Side-chain swaps in an antibody Fv modelled against MsrB

The target is peptide methionine sulfoxide reductase MsrB, an enzyme that repairs oxidized methionine. The site consists mainly of loops bearing charged residues and tryptophans, bordered by parts of helices and strands.

Target sequence: MTYRVNKTDEQWRAELSPEQYAVLRQAGTERAWTGELLDEHRAGLYTCAACGAELFRSGTKFDSHCGWPSFYESVRPEAVELIEDTSHGMVRTEVRCANCGSHLGHVFPDGFGTPTGDRYCMNSLSLSFAPEEPAS

Starting Fv sequence: VH: EVQLLESGGGLVQPGGSLRLTCATSGFTLLYSTESWVRQAPGKGLEWVSSYDNSDGFMYYADSVKGRFTISRDNSKSTLSLHMNSLRAEDSALYFCAKEIYDESTKILEESWGQGTLVTVSS VL: DIQMTQSPSTLSASVGDRVTITCRASQSIRSLVAWYQQKPGKAPKLLIYTASKLQSGVPSRFSGSGSGTEFTLTISSLQPDDFATYYCQHDLLWPLTFGQGTKVEIK

All structures here are predicted, and the effect of each swap is inferred from those models, with nothing measured in the laboratory. Numbering is sequential along each chain. Binder residues carry the prefix VH or VL, and all others belong to MsrB.

In the starting model, target Arg31 forms salt bridges with VH Glu99 and VL Asp91, while CDR-L3 makes backbone hydrogen bonds with Thr29 and Arg31. CDR-H1 and CDR-H3 meet Trp33 and His65, and CDR-H2 lies against Trp68, Arg92 and His106. Each step modifies the current lead, meaning the best design so far, and is compared with it.

Step 1. VH Thr33Asp with VL Leu92Tyr is predicted to weaken binding greatly. In the starting design, VH Thr33 in CDR-H1 grazes Arg31, and VL Leu92 in CDR-L3 pairs its backbone with that of the same arginine. The variant cannot be placed reliably on the target, so its contacts are unknown and neither swap can be singled out. Both are dropped.

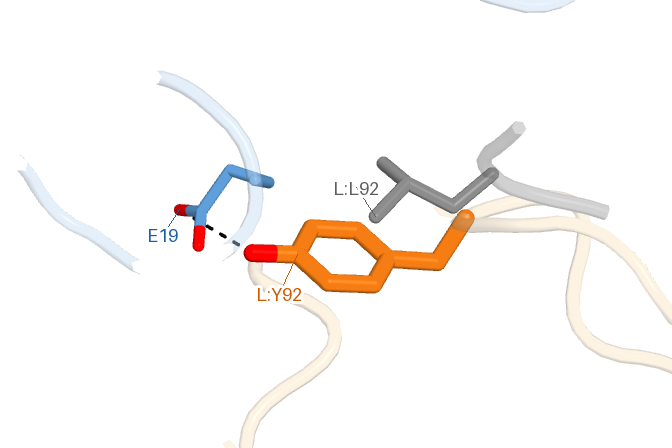
VL Leu92Tyr beside target Glu19, with the old side chain in gray, the new one in orange and the target in blue. Only one of the repeated predictions is pictured each time, with dashes for its possible hydrogen bonds; the text follows the consensus of the predictions, so the two can differ.

Step 2. VL Trp94Leu gives a far poorer predicted binder. The CDR-L3 tryptophan rests against Thr29 and Arg31 and shares a backbone hydrogen bond with Thr29, whereas the leucine variant yields no trustworthy arrangement of the complex. Leucine could form the same backbone bond, which suggests that the broad indole ring is what holds this stretch of loop against the target. The tryptophan stays.

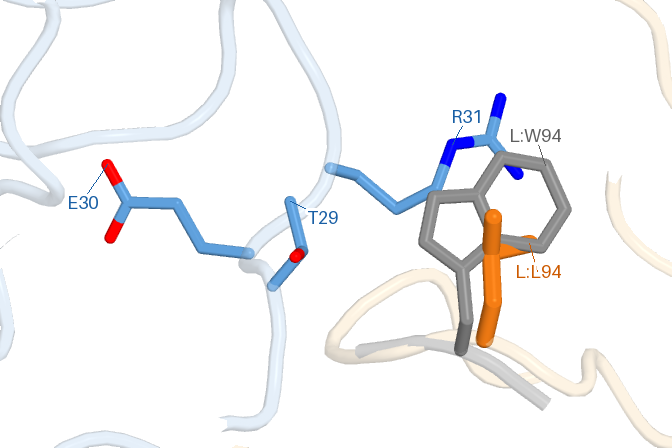
VL Trp94Leu with target Thr29, Glu30 and Arg31.

Step 3. With VH Asp52Pro and VL Ser28Phe, predicted affinity falls. VH Asp52 in CDR-H2 brushes Ala32 and Trp68; the proline keeps no consistent contact, and nearby VH Ser54 loses its packing against Trp68. In CDR-L1, VL residue 28 only skims Glu19 as either serine or phenylalanine. Proline restricts the backbone and may distort CDR-H2, although the two effects are not separated. Neither swap is kept.

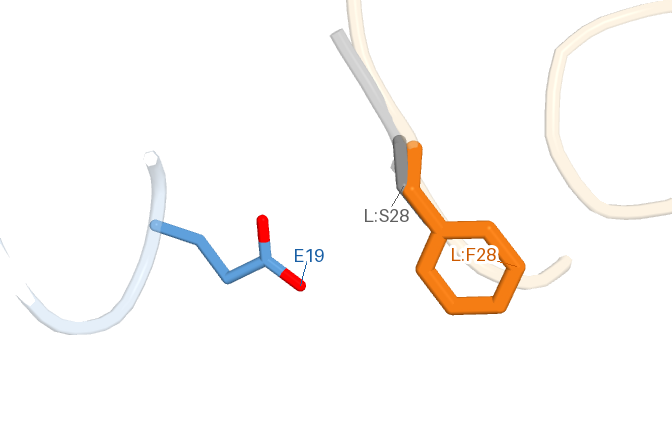
VL Ser28Phe with target Glu19.

Step 4. The variant carrying VH Phe57Ile and VH Tyr101Trp underperforms in silico by a wide margin. Beforehand, VH Phe57 in CDR-H2 lies against Arg92 and His106, whose flat side chains suit an aromatic partner, and VH Tyr101 in CDR-H3 lies against Trp33. The new model is too uncertain to show what becomes of either contact, and the starting design remains the current lead.

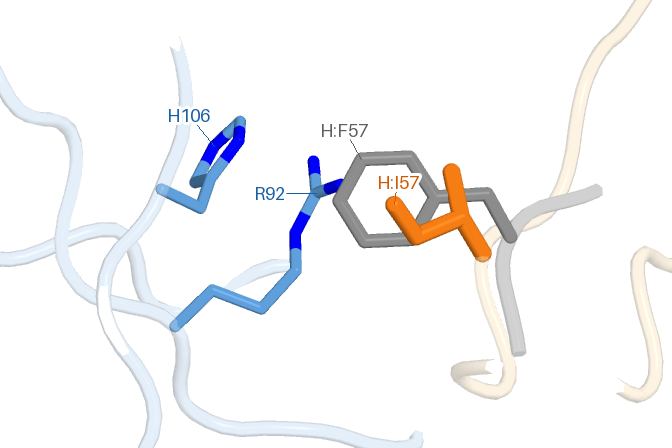
VH Phe57Ile with target Arg92 and His106.

Step 5. VH Ser104Glu leaves predicted affinity essentially unchanged. Neither residue holds a lasting contact with the target from this CDR-H3 position. Elsewhere, the backbone of VH Met58 gains a hydrogen bond to His88 and VH Glu103 settles against His65, but these additions bring no evident benefit. The swap is not carried forward.

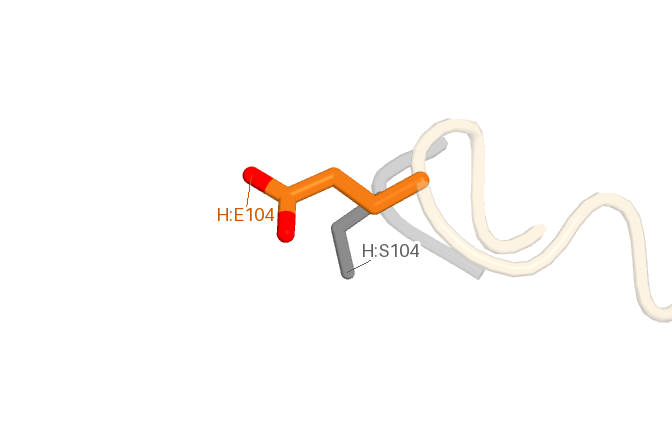
VH Ser104Glu, with no target residue near enough to be drawn.

Step 6. VH Tyr101Trp with VL Ser28Gly is predicted to improve binding. Tryptophan meets Trp33 as the tyrosine does, and glycine, like serine, has only a glancing contact with Glu19, so the contacts do not explain the gain. A larger ring or a more pliable CDR-L1 backbone could contribute. Because VH Trp101 is tolerated here, VH Phe57Ile becomes the likelier cause of the loss in step 4. This variant is now the current lead.

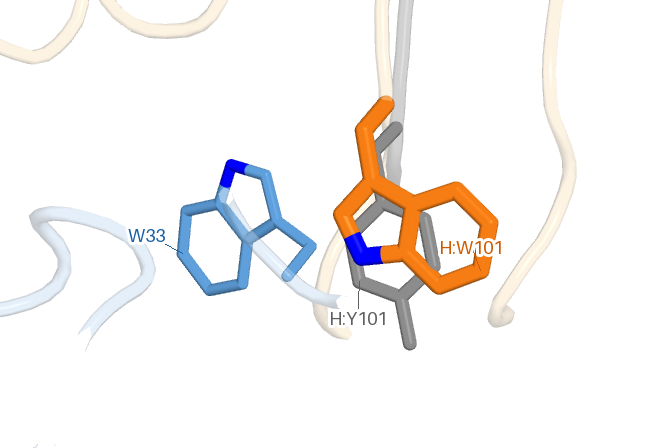
VH Tyr101Trp with target Trp33.

Step 7. VH Glu103Asp with VL Gln27Arg is predicted to impair binding. VH Glu103 in CDR-H3 lies along Trp33 and His65 and hydrogen-bonds to the histidine. The shorter aspartate keeps Trp33, loses His65 and places its negative charge near that of Asp39. In CDR-L1, arginine contacts Pro18 just as glutamine does. The lost bond and charge repulsion offer a plausible explanation, though the arginine may share responsibility. Both swaps are discarded.

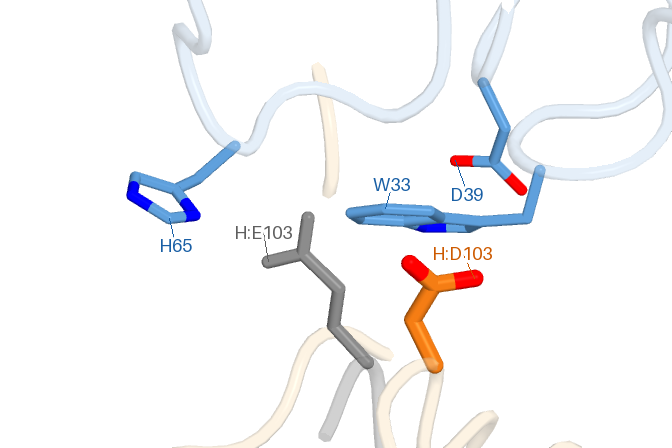
VH Glu103Asp with target Trp33, Asp39 and His65.

Step 8. The reversal VH Trp101Tyr performs about as well in silico as the current lead. Either aromatic ring sits against Trp33, so the larger one appears to add little. This variant differs from the start only by VL Ser28Gly, which points to the glycine as the main source of the gain in step 6. The current lead retains VH Trp101.

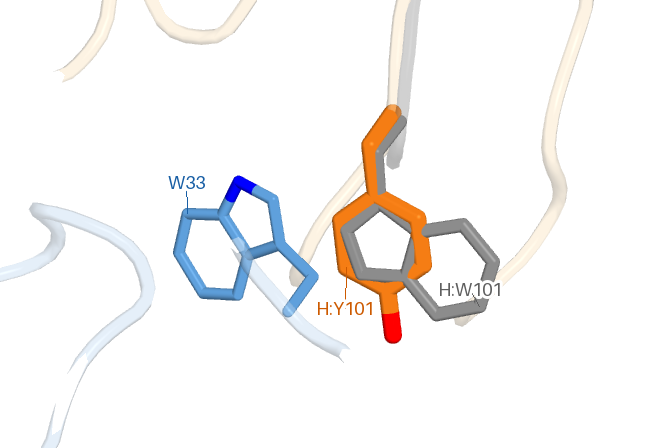
VH Trp101Tyr with target Trp33.

Step 9. With VH Leu30Ser and VH Tyr31Thr, both in CDR-H1, predicted affinity rises. VH Tyr31 contacts Trp33, His65 and Cys66 and hydrogen-bonds to the His65 backbone, whereas threonine keeps only Trp33. VH Ser30 lightly touches His65, where the leucine has no stable contact. The gain thus comes despite a loss of contacts; smaller polar residues may let the loop sit more comfortably, but their separate roles are unknown. Both join the current lead.

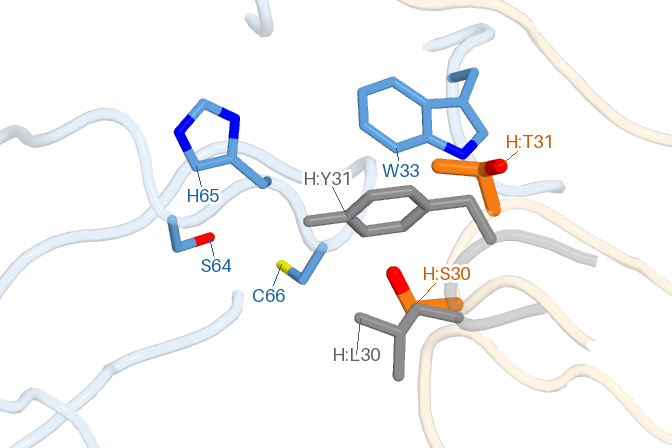
VH Tyr31Thr and VH Leu30Ser with target Trp33, Ser64, His65 and Cys66.

Step 10. Combining VH Gly56Tyr with VL Trp94Pro produces a much poorer predicted binder. In CDR-H2, tyrosine presses against Met90, where glycine only grazes Met90 and Arg92. The loop gains contacts with Cys66 and Trp68, but VH Asp55 loses its backbone hydrogen bond to Arg92, and VH Phe57 leaves His88 and Phe108. VL Pro94, lacking both an indole and a backbone NH, gives up the hydrogen bond to Thr29 and the packing against Arg31, and scarcely reaches Thr29. Either swap could account for the loss, and neither is retained.

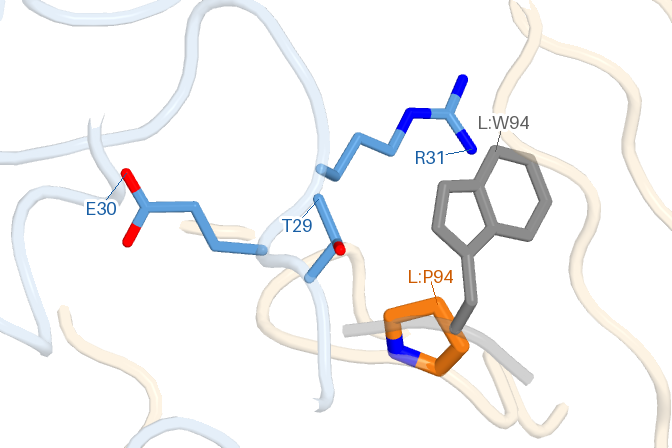
VL Trp94Pro with target Thr29, Glu30 and Arg31.

Step 11. VL Leu32Glu with VL Leu96Met is predicted to weaken binding sharply. The glutamate in CDR-L1 still meets Thr34, and the methionine in CDR-L3 still meets Arg31. VL Leu93 loses its contact with Glu19, while VH Met58 gains a backbone hydrogen bond with His88. These modest shifts hardly explain so large an effect. One possibility is that an added carboxylate is unwelcome beside a target loop that already carries Glu30, Glu36 and Asp39. Both leucines stay.

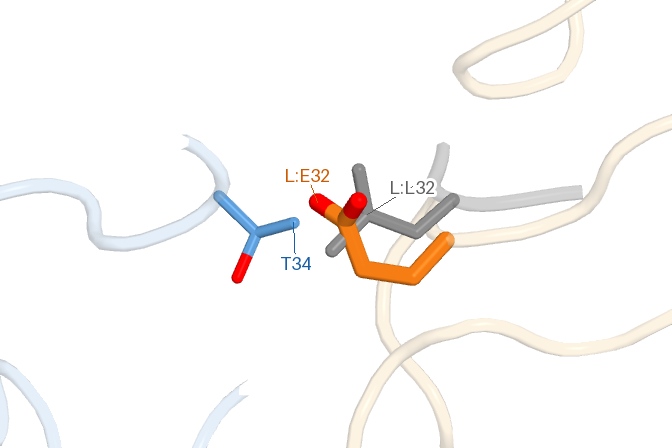
VL Leu32Glu with target Thr34.

Step 12. With VH Gly56Val alone, predicted affinity falls steeply. Valine retains the faint contact with Met90 but not that with Arg92. As in step 10, VH Asp55 loses its backbone bond to Arg92 and VH Phe57 parts from His88. The same losses with two different side chains suggest that CDR-H2 needs the small size or backbone freedom of glycine, which is kept.

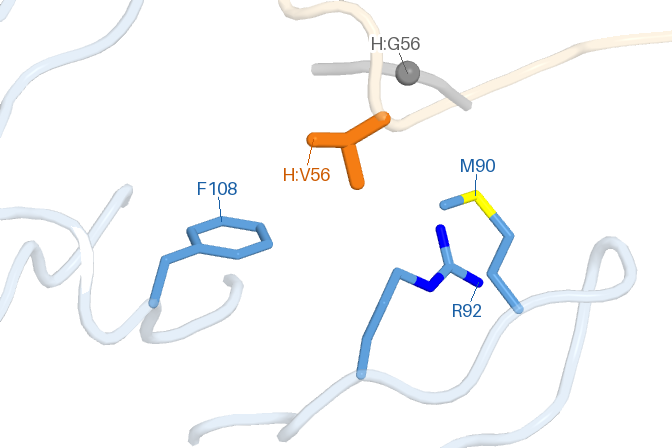
VH Gly56Val with target Met90, Arg92 and Phe108.

Step 13. VL Leu93Thr underperforms severely in silico. This CDR-L3 leucine nestles among Glu19, Glu30 and Leu125, and no dependable binding geometry emerges with threonine. A shorter, more polar side chain probably cannot cover the nonpolar surface offered by Leu125 and the glutamate methylene groups. The current lead is unchanged.

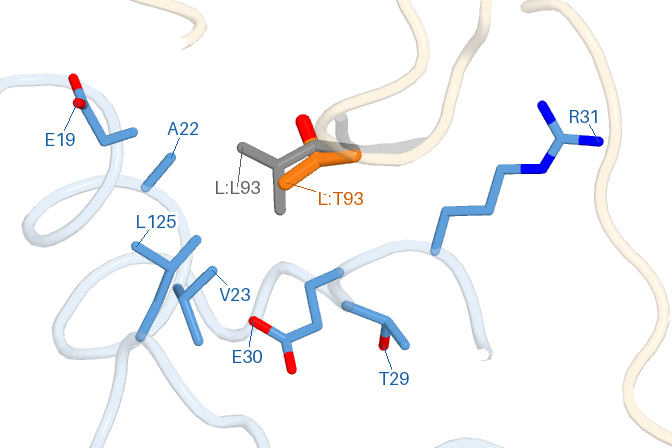
VL Leu93Thr with target Glu19, Ala22, Val23, Thr29, Glu30, Arg31 and Leu125.

Step 14. VL Gln27Tyr is predicted to strengthen binding. Glutamine at this CDR-L1 position contacts Pro18, while tyrosine spans both Pro18 and Glu19. The ring probably offers this target helix a broader, more rigid surface than glutamine or the arginine of step 7. The swap enters the current lead.

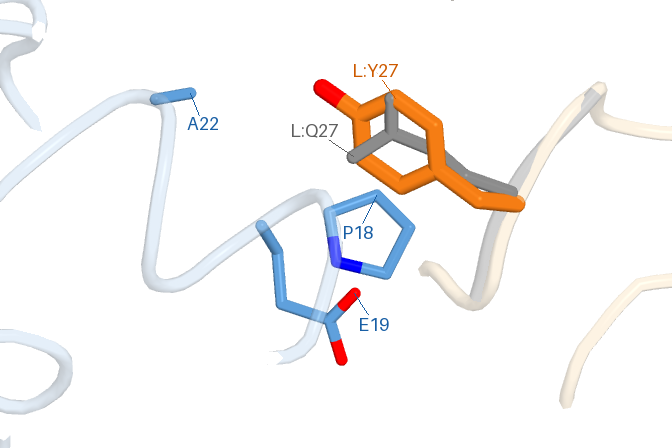
VL Gln27Tyr with target Pro18, Glu19 and Ala22.

Step 15. VH Glu103Ile with VL Asp91Glu yields a poorer predicted binder. Isoleucine stays against Trp33 but loses the packing and hydrogen bond with His65. In CDR-L3, VL Asp91 sits against Arg31 in a salt bridge, whereas glutamate only brushes Arg31 and Thr34, suggesting that length matters here as well as charge. Each swap removes a polar interaction, so either may contribute, and both are dropped.

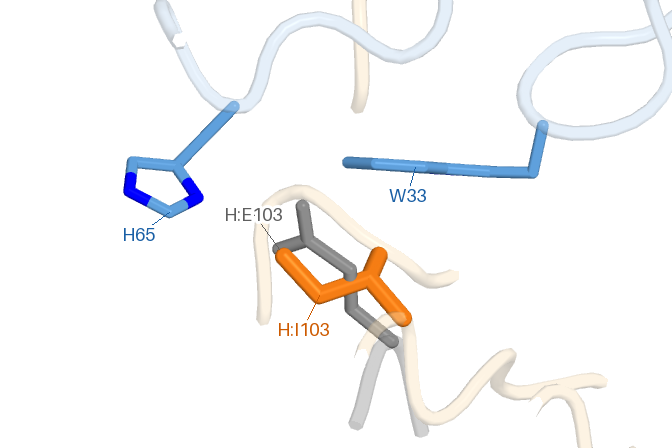
VH Glu103Ile with target Trp33 and His65.

Step 16. VL Leu93Phe is predicted to impair binding greatly. In the current lead the leucine lies against Glu30; phenylalanine instead contacts Glu19 and Ala22 on the helix. Together with step 13, this suggests a space that favors the size and shape of leucine, with hydrophobicity alone being insufficient. The swap is not adopted.

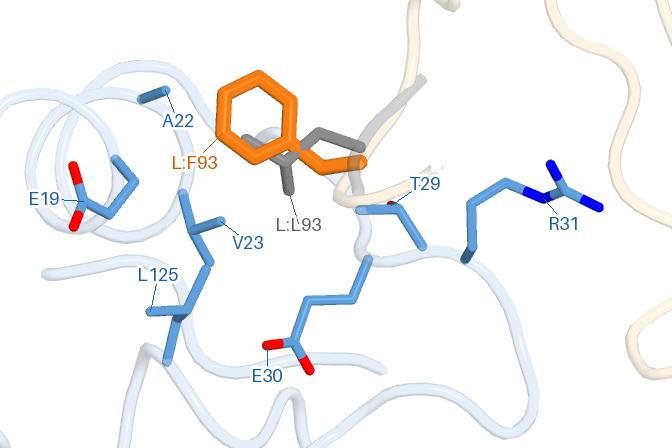
VL Leu93Phe with target Glu19, Ala22, Val23, Thr29, Glu30, Arg31 and Leu125.

The best design overall is that of step 14, which carries VH Leu30Ser, VH Tyr31Thr, VH Tyr101Trp, VL Gln27Tyr and VL Ser28Gly. It far outperforms the starting design in silico, and its interface is modelled with confidence.

Final Fv sequence: VH: EVQLLESGGGLVQPGGSLRLTCATSGFTLSTSTESWVRQAPGKGLEWVSSYDNSDGFMYYADSVKGRFTISRDNSKSTLSLHMNSLRAEDSALYFCAKEIWDESTKILEESWGQGTLVTVSS VL: DIQMTQSPSTLSASVGDRVTITCRASYGIRSLVAWYQQKPGKAPKLLIYTASKLQSGVPSRFSGSGSGTEFTLTISSLQPDDFATYYCQHDLLWPLTFGQGTKVEIK

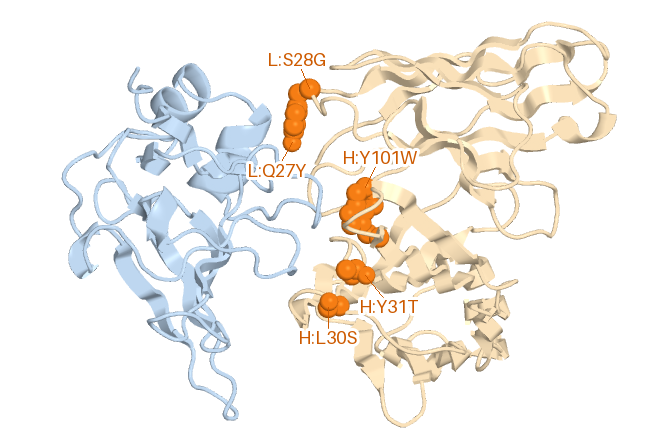
The whole final complex, with MsrB in pale blue, the Fv in pale orange and side chains that differ from the start as orange spheres.

The predictions favor a binder that closely follows the target loop from Thr29 to Thr34. VH Glu99 and VL Asp91 supply acidic partners for Arg31, while the CDR-L3 backbone pairs with the loop, supported by leucine at VL 93 and tryptophan at VL 94. Trp33 is served about equally by tyrosine or tryptophan at VH 101, and glutamate at VH 103 has the reach and polarity to bond with His65. In CDR-H2, the models favor glycine at VH 56 and, less directly, an aromatic ring at VH 57 against Arg92, His106 and Phe108.

The predicted gains lie chiefly in the first CDR of each chain: tyrosine at VL 27 against Pro18 and Glu19, glycine at VL 28, and serine with threonine at VH 30 and 31. The clearest changes to avoid are a bulkier residue at VH 56, a smaller polar or larger aromatic residue at VL 93, and loss of the indole at VL 94. Paired swaps also argue, with less certainty, against proline at VH 52, shortening VH Glu103 or making it nonpolar, lengthening VL Asp91, and replacing the leucines at VL 32 and 96.